# Recognition of a LAGLIDADG homing endonuclease by a helical minibinder

The target was a homing endonuclease LAGLIDADG domain-containing protein from Thermoprotei, possibly a single domain of it: MESGCVGGDIAIGYVVGFIDAEASFSVSIKYQRGYGLRLDPVFSISQLNREPLEIIHGVINAGRIIKKPGQKHLYLYIVDNIKELTECLIPFLDRYRHLLHSKGKAYSLFREIVISLSKGVHREREGMRRLVVLAYELSHVNPKSHRKRPIEEVLKLLDYDSVLSS

The starting design was a 73-residue minibinder: MSEADRKIVKEMERAAEYLLNQPDPPLADARAIIETSQSLALSSTDLEAAVIYFKLSFLLRRKKTEVIAARNQ

Predicted structure:
């Protein structure tokens, strides 16, 4: 069923516009001794009021709304489960990808990382290396993103783990 | 919605975003552009116009909050 009626298009316009304005597409890079590098993709939106997030949650049909850690006056809508990202968020945003005028590039990089993680690309060293590069590219297109560690230091951790694991 | 109107809405998006991203954004000027884009979105069923209107509305709201916070209120 096409949501081409005024009510349907307004609801999709609201959600996609909100995402293009406010959404964070991020990938945390973590090092866990004994397990190596880990990439944790997170889609999130912070908002003072819960009601706009409830609309988005209802349309995406995934994730959860919580009080934002460290900023309890804010609500956080979060989708960080790979299955929910691949089965719910990505299919929705792919349909409206051409309407993400501000976040389109961030979404494309985030999408590639999530899909690659779901396929196990990160289990190979060269695959993980490529995903770390993509995660740094994602940081460059996100105006609020800041990584203190240069990419070279992260890539050295990957090579260090390879030596230790072999 | 006509191609000319669609081009106008895209130019409004670019202009409003430019104003909102200034260090001390001229919020009243940005609001005027956004209110005009609302008229075009409401008079059409065009999904892109609706997306642009809502995007700009959320950006304006956030920038207003940031300006108030920056004044050490």
């Amino acid at each position: 069923m096409e949501s081409g009626c005024v009510g349907g298009d307004i609801a999709i316009g609201y959600v996609v516009g909100f995402i293009d304005a406010e959404a964070s597409f991020s990938v945390s890079i973590k090092y866990q001794r004994g397990y190596g590098l880990r990439l944790d993709p997170v889609f999130s939106i912070s908002q003072l009021n819960r009601e706009p997030l409830e609309i988005i949650h209802g349309v995406i049909n995934a994730g959860r709304i919580i009080k934002k850690p460290g900023q309890k006056h804010l609500y956080l809508y979060i989708v960080d489960n790979i299955k929910e990202l691949t089965e719910c968020l990505i299919p929705f945003l792919d349909r409206y990808r051409h309407l993400l005028h501000s976040k389109g590039k961030a979404y494309s990089l985030f999408r590639e990382i999530v899909i690659s993680l779901s396929k196990g690309v990160h289990r190979e060293r060269e695959g993980m290396r490529r995903l770390v590069v993509l995660a740094y590219e994602l940081s460059h297109v996100n105006p609020k993103s800041h990584r203190k560690r240069p990419i070279e230091e992260v890539l050295k951790l990957l090579d260090y783990d390879s030596v230790l694991s072999s | 919605m006509s191609e000319a109107d669609r081009k106008i809405v895209k130019e409004m998006e670019r202009a409003a975003e430019y104003l909102l991203n200034q260090p001390d954004p001229p919020l009243a000027d940005a609001r005027a552009i956004i209110e005009t884009s609302q008229s075009l979105a409401l008079s059409s069923t065009d999904l892109e116009a609706a997306v642009i209107y809502f995007k700009l509305s959320f950006l304006l709201r956030r920038k207003k909050t940031e300006v108030i916070a920056a004044r050490n209120q």

The site centred on a target helix running through Asp9 to Glu22. Along it, Gly13 and Gly17 lay among the hydrophobic Ile10, Ile12, Tyr14, Val16 and Phe18, followed by the acidic Asp20 and Glu22. Target Tyr96, Leu99, His101, Ser102 and Lys144 bordered this surface, which the binder met mainly through helix 3.

All structures and binding outcomes were computed rather than measured. Each candidate was made from the running best, initially the starting design, and compared with it.

## 1. Lys55Tyr and Phe58Tyr

Lys55Tyr and Phe58Tyr both altered helix 3. Binder Lys55 had lain against target Gly17, Asp20 and Ala21, with a salt bridge to Asp20 and a hydrogen bond to Ser102. Binder Phe58 had touched target Tyr14 and Phe18.

When assessed, the candidate was predicted to underperform the running best by far, and it could not be placed reliably. Losing the salt bridge was a plausible cause, although the added hydroxyl at position 58 may have contributed.

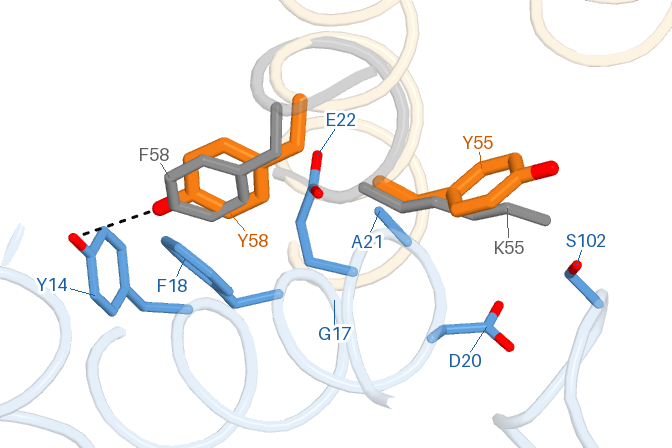
Lys55Tyr and Phe58Tyr near target Tyr14, Phe18, Asp20 and Ser102, with old side chains gray, new ones orange and target residues blue. Each close-up shows one of several predicted models, with close polar atoms joined by dashes; a bond that most other predictions lack is treated as absent in the text.

## 2. Thr45Trp

Thr45Trp enlarged a binder loop residue that had only grazed target Val6 and Asp9. The predicted binding outcome was a wash, and the replacement was not kept. Tryptophan rested against target Val6, but this peripheral contact apparently added little.

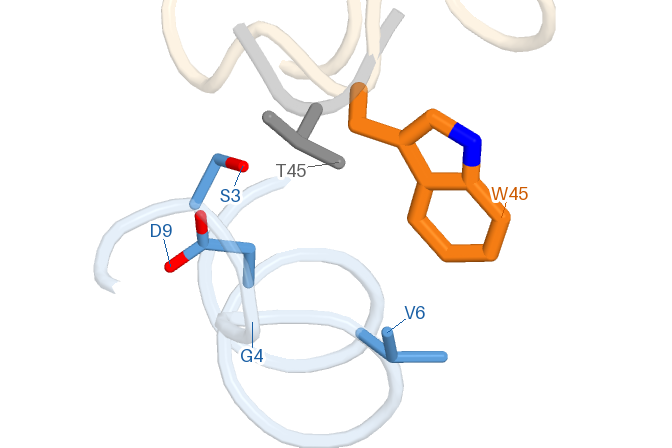
Thr45Trp beside target Ser3, Gly4, Val6 and Asp9.

## 3. Val51Ser and Phe54Val

Val51Ser and Phe54Val shrank two helix 3 residues. Binder Val51 had contacted target Gly13, Val16 and Leu99, while binder Phe54 had covered target Ile10, Gly13 and Tyr14.

With these modifications, predicted affinity fell steeply, and no dependable binding arrangement emerged. The pair probably removed too much hydrophobic surface from over target Gly13, though their effects could not be separated.

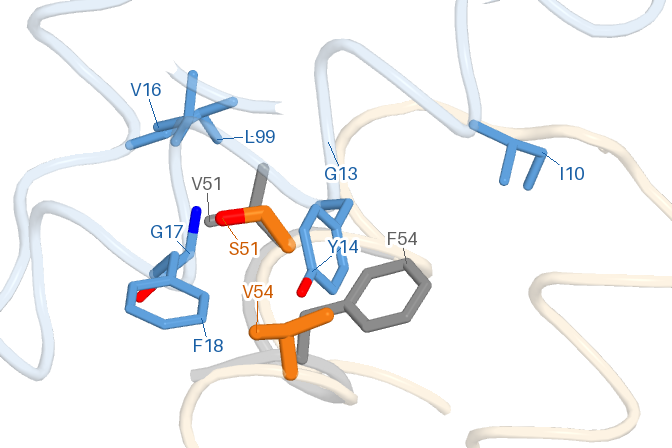
Val51Ser and Phe54Val with target Ile10, Gly13, Tyr14, Val16 and Leu99.

## 4. Thr45Lys and Phe54Leu

Thr45Lys put a charge in the loop near target Val6 and Asp9, and Phe54Leu removed the ring over target Ile10, Gly13 and Tyr14. For predicted binding, the pair was highly detrimental. The binder's placement became uncertain. Leucine may have been a poor substitute for a flat aromatic face, but the lysine could have shared the blame.

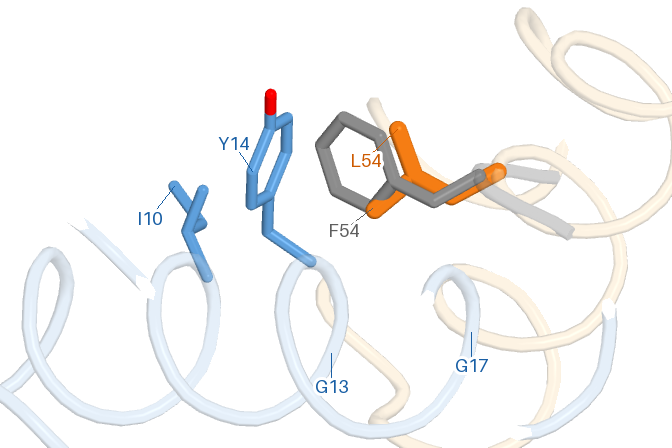
Phe54Leu opposite target Ile10, Gly13, Tyr14 and Gly17.

## 5. Glu17Asn and Val51Leu

Glu17Asn shortened a helix 1 residue that had hydrogen-bonded to target Ser102, and Val51Leu lengthened the side chain facing target Gly13, Val16 and Leu99. Binding was expected to be far worse than that of the running best. No credible complex formed, perhaps through crowding at position 51, loss of the hydrogen bond, or both.

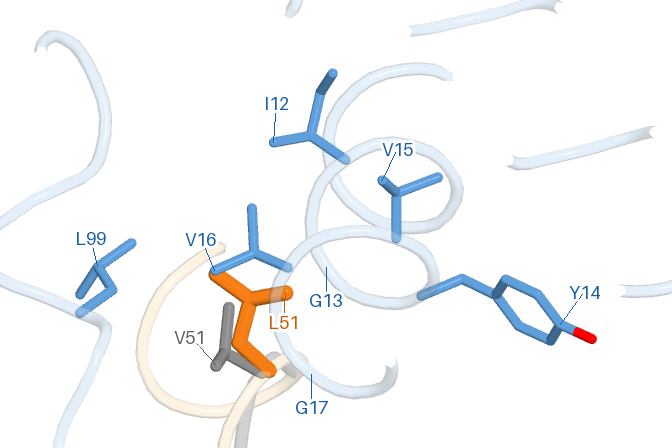
Val51Leu, overlaid on the earlier design's pose, near target Gly13, Val16 and Leu99.

## 6. Phe54Lys

Phe54Lys alone replaced the ring that had covered target Ile10, Gly13 and Tyr14. In the prediction, this candidate badly underperformed the running best and found no well-defined position. A flexible, charged side chain probably suited this patch poorly, since burying a charge without a partner is costly.

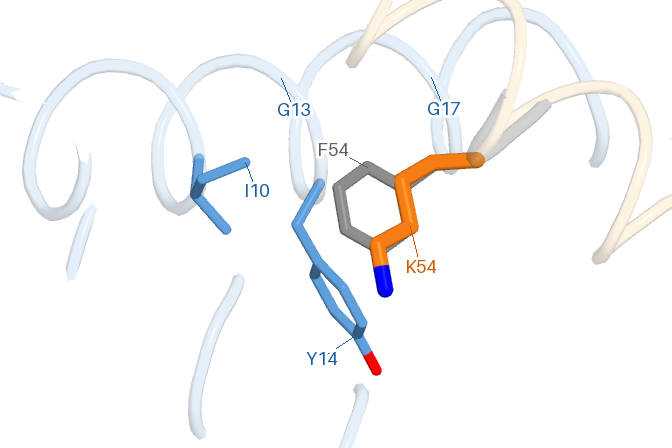
Phe54Lys, superimposed on the earlier design's pose, with target Ile10, Gly13 and Tyr14.

## 7. Val51Ile and Phe58Asp

Val51Ile added bulk against target Gly13, Val16 and Leu99, while Phe58Asp replaced the ring beside target Tyr14 and Phe18. Relative to the running best, the computed outcome was a loss.

The binder shifted. Its Ile51 met target Gly13, Gly17 and Leu99, and its Asp58 lay near the like charge of target Glu22. Binder Ala41 and Leu42 reached target Tyr14, the latter also target Ile55, while binder Glu13 left target Asp20 and His101. The new contacts apparently did not offset the repulsion, lost aromatic packing or added bulk.

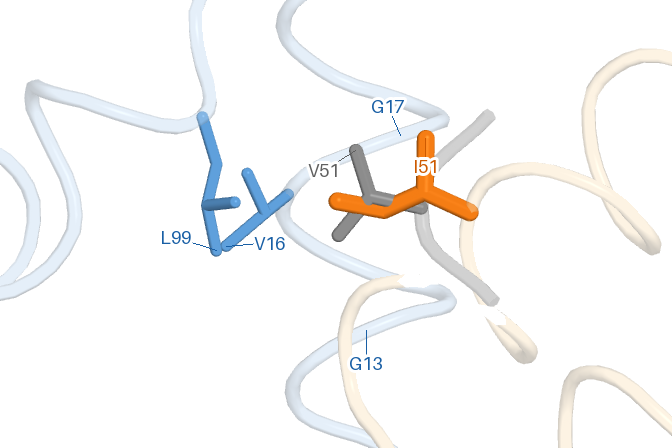
Val51Ile facing target Gly13, Val16, Gly17 and Leu99.

## 8. Val51Trp

Val51Trp placed the largest side chain where valine had met target Gly13, Val16 and Leu99. Through this change, modelled affinity dropped sharply, leaving no trustworthy pose. Glycine lets a partner helix approach closely, and an indole ring probably obstructed that approach.

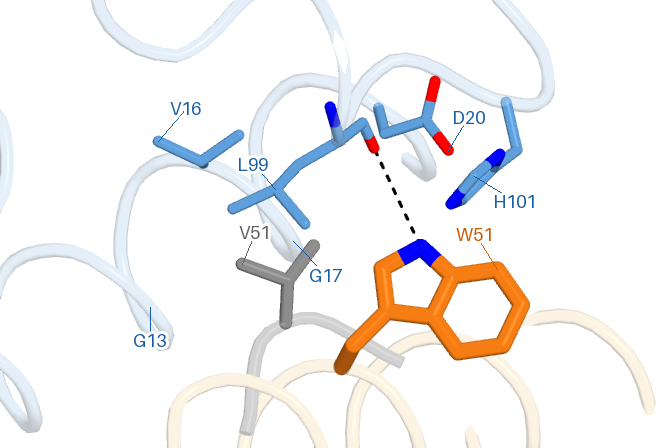
Val51Trp among target Gly13, Val16, Asp20, Leu99 and His101.

## 9. Glu13Tyr and Phe58Leu

Glu13Tyr replaced a helix 1 residue that had touched and hydrogen-bonded to target His101, close to the like charge of Asp20. Phe58Leu removed the ring against target Tyr14 and Phe18. The combination was strongly detrimental to predicted binding.

Binder Tyr13 only brushed target Ser102, to which binder Glu17 lost its hydrogen bond. Binder Leu58 contacted target Phe18 and Ala21 but no longer Tyr14. Either the polar or the aromatic losses could have been responsible.

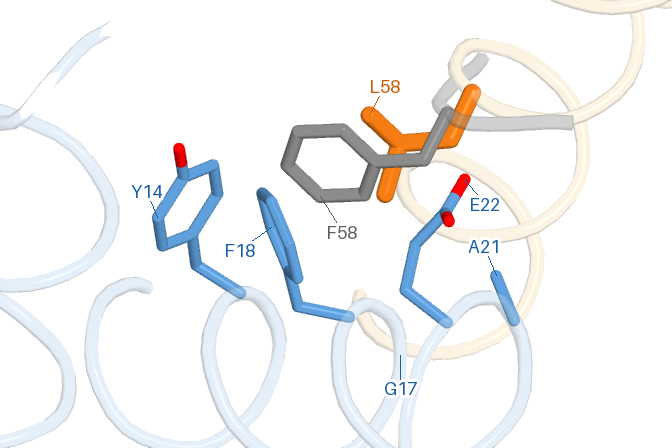
Phe58Leu near target Tyr14, Phe18 and Ala21.

## 10. Val51Ala

Val51Ala trimmed the side chain that had touched target Gly13, Val16 and Leu99. Binding was predicted to be better, and this candidate became the running best.

Alanine contacted only target Gly13. Binder Phe58 gained a contact with target Gly17, and binder Glu13 withdrew from target His101 and Asp20. A smaller residue probably let the helices fit more snugly, and relief of the repulsion between the acids may have helped.

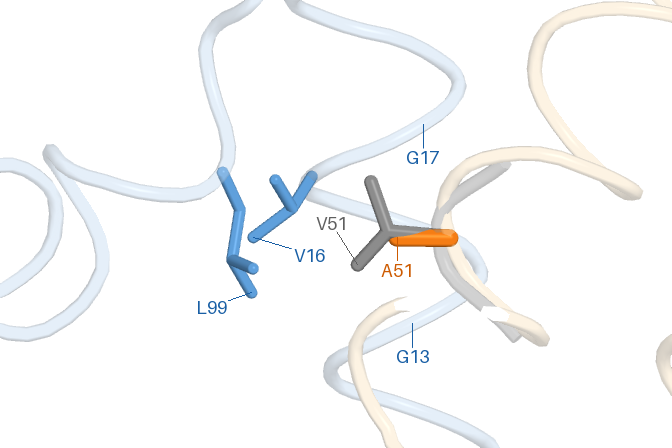
Val51Ala opposite target Gly13, Val16, Gly17 and Leu99.

## 11. Ser39Thr and Ala51Ile

Ser39Thr changed a helix 2 residue with no persistent target contact, and Ala51Ile enlarged the residue over target Gly13. On assessment, predicted binding fell far short of the running best.

Binder Thr39 stayed out of the interface. Binder Ile51 reached target Gly13, Val16 and Leu99, and binder Glu13 returned to target His101 and Asp20. This resembled the valine arrangement, suggesting that bulk at position 51 again hindered the fit, although that replacement was not isolated.

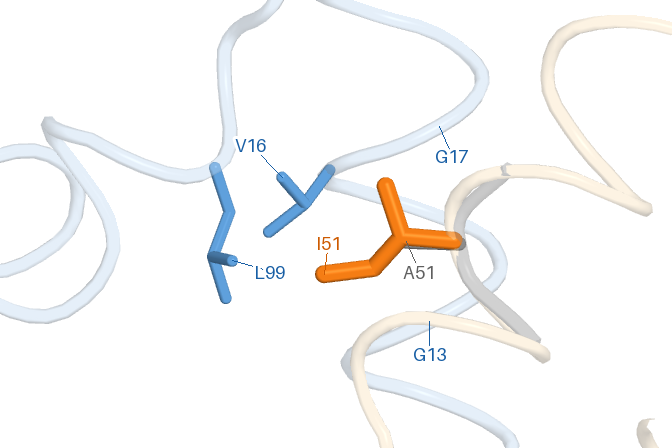
Ala51Ile with target Gly13, Val16, Gly17 and Leu99.

## 12. Ala69Lys

Ala69Lys added a charge late in helix 3, where alanine had made no lasting target contact. The predicted result was a loss against the running best.

Lysine made no such contact either. Binder Phe58 lost target Gly17, and binder Glu13 moved back beside target His101 and Asp20. The contacts did not explain how this remote replacement acted.

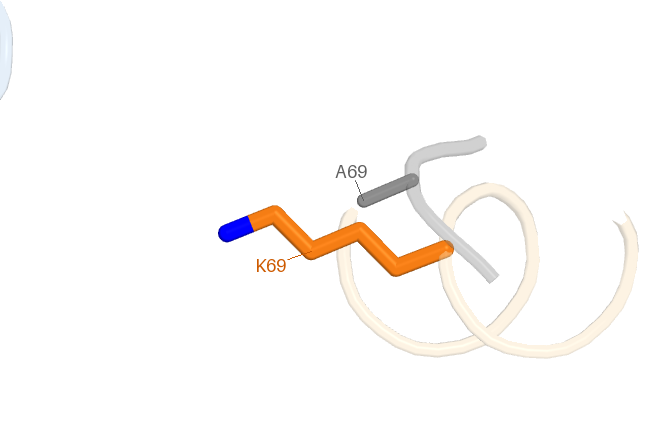
Ala69Lys, with no target residue near enough to be drawn.

## 13. Leu27Pro and Ala50Ile

Leu27Pro in helix 2 and Ala50Ile in helix 3 replaced residues that had not consistently touched the target. With the binder so modified, predicted affinity rose, and both joined Val51Ala in the running best.

Binder Ile50 settled against target Asp9, Ile10 and Gly13, whereas binder Pro27 remained outside the interface. The wider hydrophobic contact was the likelier explanation, but an effect of proline on the binder's fold could not be excluded.

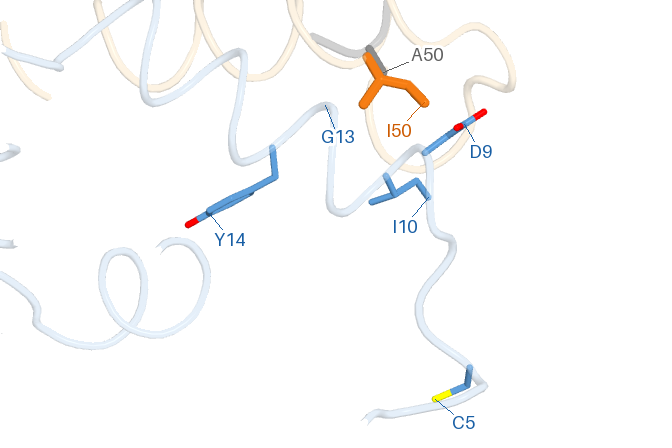
Ala50Ile beside target Asp9, Ile10, Gly13 and Tyr14.

## 14. Ile52Leu and Phe54Tyr

Ile52Leu reshaped the helix 3 residue touching target His101, and Phe54Tyr added a hydroxyl to the ring over target Ile10, Gly13 and Tyr14. For computed binding, these conservative changes were severely detrimental.

Binder Leu52 lost target His101, which binder Glu13 and Glu48 now contacted. Binder Tyr54 retained only target Tyr14, and binder Phe58 left target Gly17. The hydroxyl may have displaced the ring from its nonpolar seat, with a possible further cost at position 52.

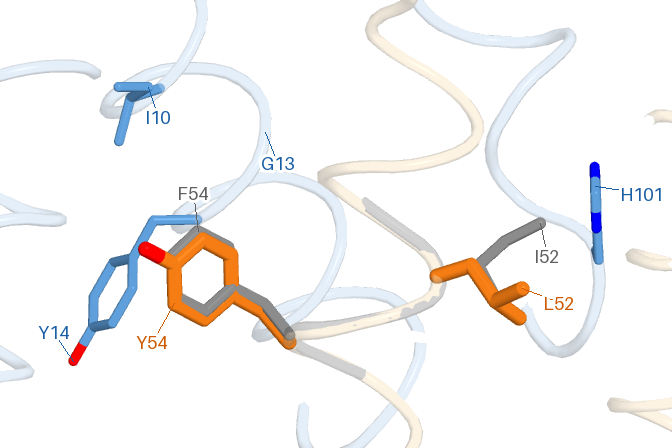
Phe54Tyr and Ile52Leu with target Ile10, Gly13, Tyr14 and His101.

## 15. Ile50Tyr

Ile50Tyr put a ring where isoleucine had met target Asp9, Ile10 and Gly13. Expected binding was much worse than that of the running best.

Tyrosine kept target Asp9 and Ile10 but lost Gly13, while binder Glu13 regained target His101. A compact, branched side chain apparently filled the space beside the glycine better than a long, flat one.

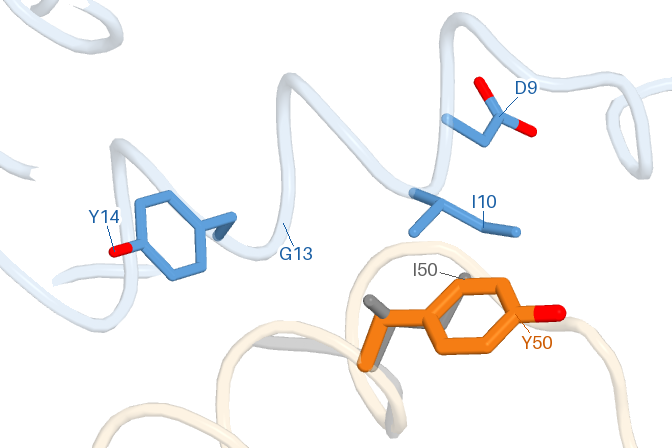
Ile50Tyr near target Asp9, Ile10, Gly13 and Tyr14.

## 16. Leu47Gln and Ile52Glu

Leu47Gln and Ile52Glu made two helix 3 residues polar. Binder Leu47 had nestled among target Asp9, Ile12, Tyr96 and Leu99, and binder Ile52 against target His101. The candidate was predicted to underperform the running best by a wide margin.

Binder Gln47 hydrogen-bonded to target Asp9 but lost Ile12. Binder Glu52 hydrogen-bonded to target His101, now also touched by binder Glu48, but approached the like charge of target Asp20. The new bonds probably could not repay the lost hydrophobic burial and added repulsion.

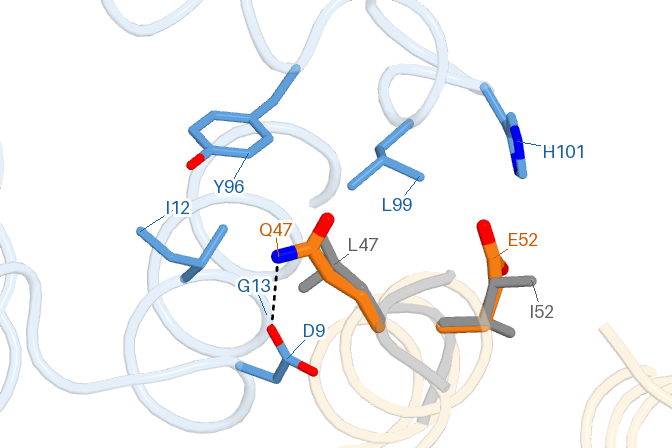
Leu47Gln and Ile52Glu among target Asp9, Ile12, Tyr96, Leu99 and His101.

## 17. Lys55Thr

Lys55Thr removed the side chain that had spanned target Gly17 and Ala21 and bonded to Asp20 and Ser102. The modelled outcome was a large loss, and the binder had no convincing placement. Threonine presumably lacked both the reach and the charge that this position needed.

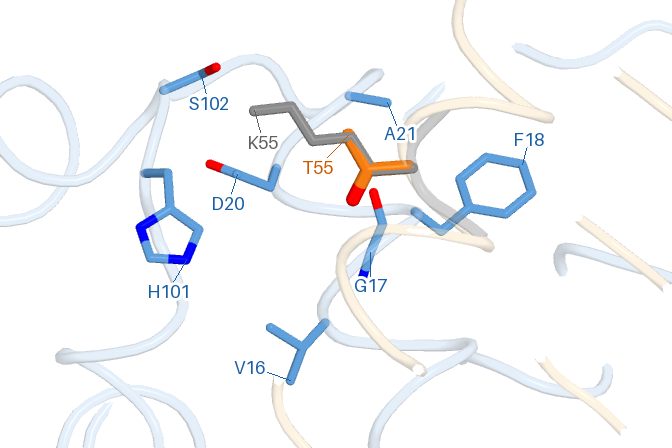
Lys55Thr, laid over the earlier design's pose, near target Gly17, Asp20, Ala21 and Ser102.

## 18. Phe54Met

Phe54Met exchanged the ring over target Ile10, Gly13 and Tyr14 for a flexible, nonpolar chain. With this replacement, predicted affinity fell, and the running best stood.

Methionine kept target Gly13 and Tyr14 but lost Ile10, which binder Leu42 picked up. Hydrophobicity seemed to preserve part of the interaction without reproducing the ring's broad coverage.

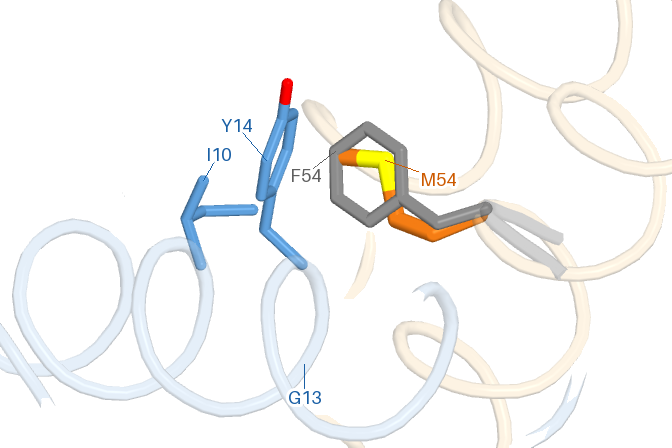
Phe54Met facing target Ile10, Gly13 and Tyr14.

## The final design and the target's preferences

The overall best was candidate 13, which carried Leu27Pro, Ala50Ile and Val51Ala and was predicted to bind far better than the starting design: MSEADRKIVKEMERAAEYLLNQPDPPPADARAIIETSQSLALSSTDLEAIAIYFKLSFLLRRKKTEVIAARNQ

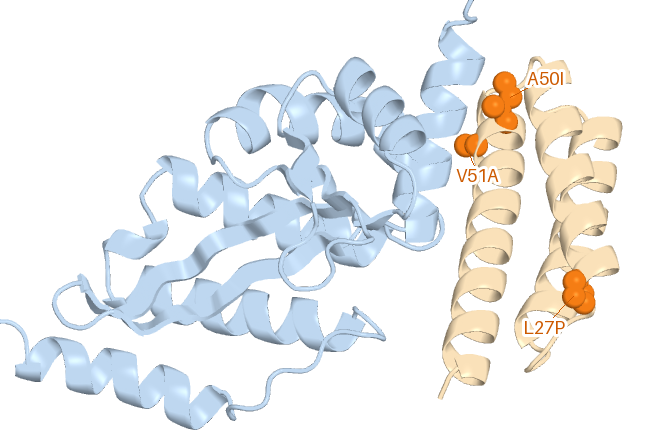
The whole final complex, with the target pale blue, the binder pale orange and side chains differing from the start as orange spheres.

Binder helix 3 carried the confidently modelled interface. The predictions favored a close nonpolar fit around target Gly13, with a small alanine at binder position 51, a branched isoleucine at 50 and phenylalanine at 54. On either side, they favored keeping binder Leu47 against target Ile12, Tyr96 and Leu99, binder Ile52 against target His101, and binder Phe58 over target Tyr14, Gly17 and Phe18. Those three positions were changed only in paired replacements, so their individual needs were less certain.

At the acidic end of the site, the predictions favored the long, positive binder Lys55 opposite target Asp20. Binder Arg62 and Glu66 formed salt bridges with target Glu22 and Lys144, respectively, and binder Leu59 touched target Ala21, but none was varied.

The predictions disfavored bulk at binder position 51, tyrosine at 50, every tested replacement at 54 or 55, and candidates that brought new acids near target Asp20 or Glu22. Overall, they favored side chains sized to the target's glycine-bearing helix and charges complementary to its acids.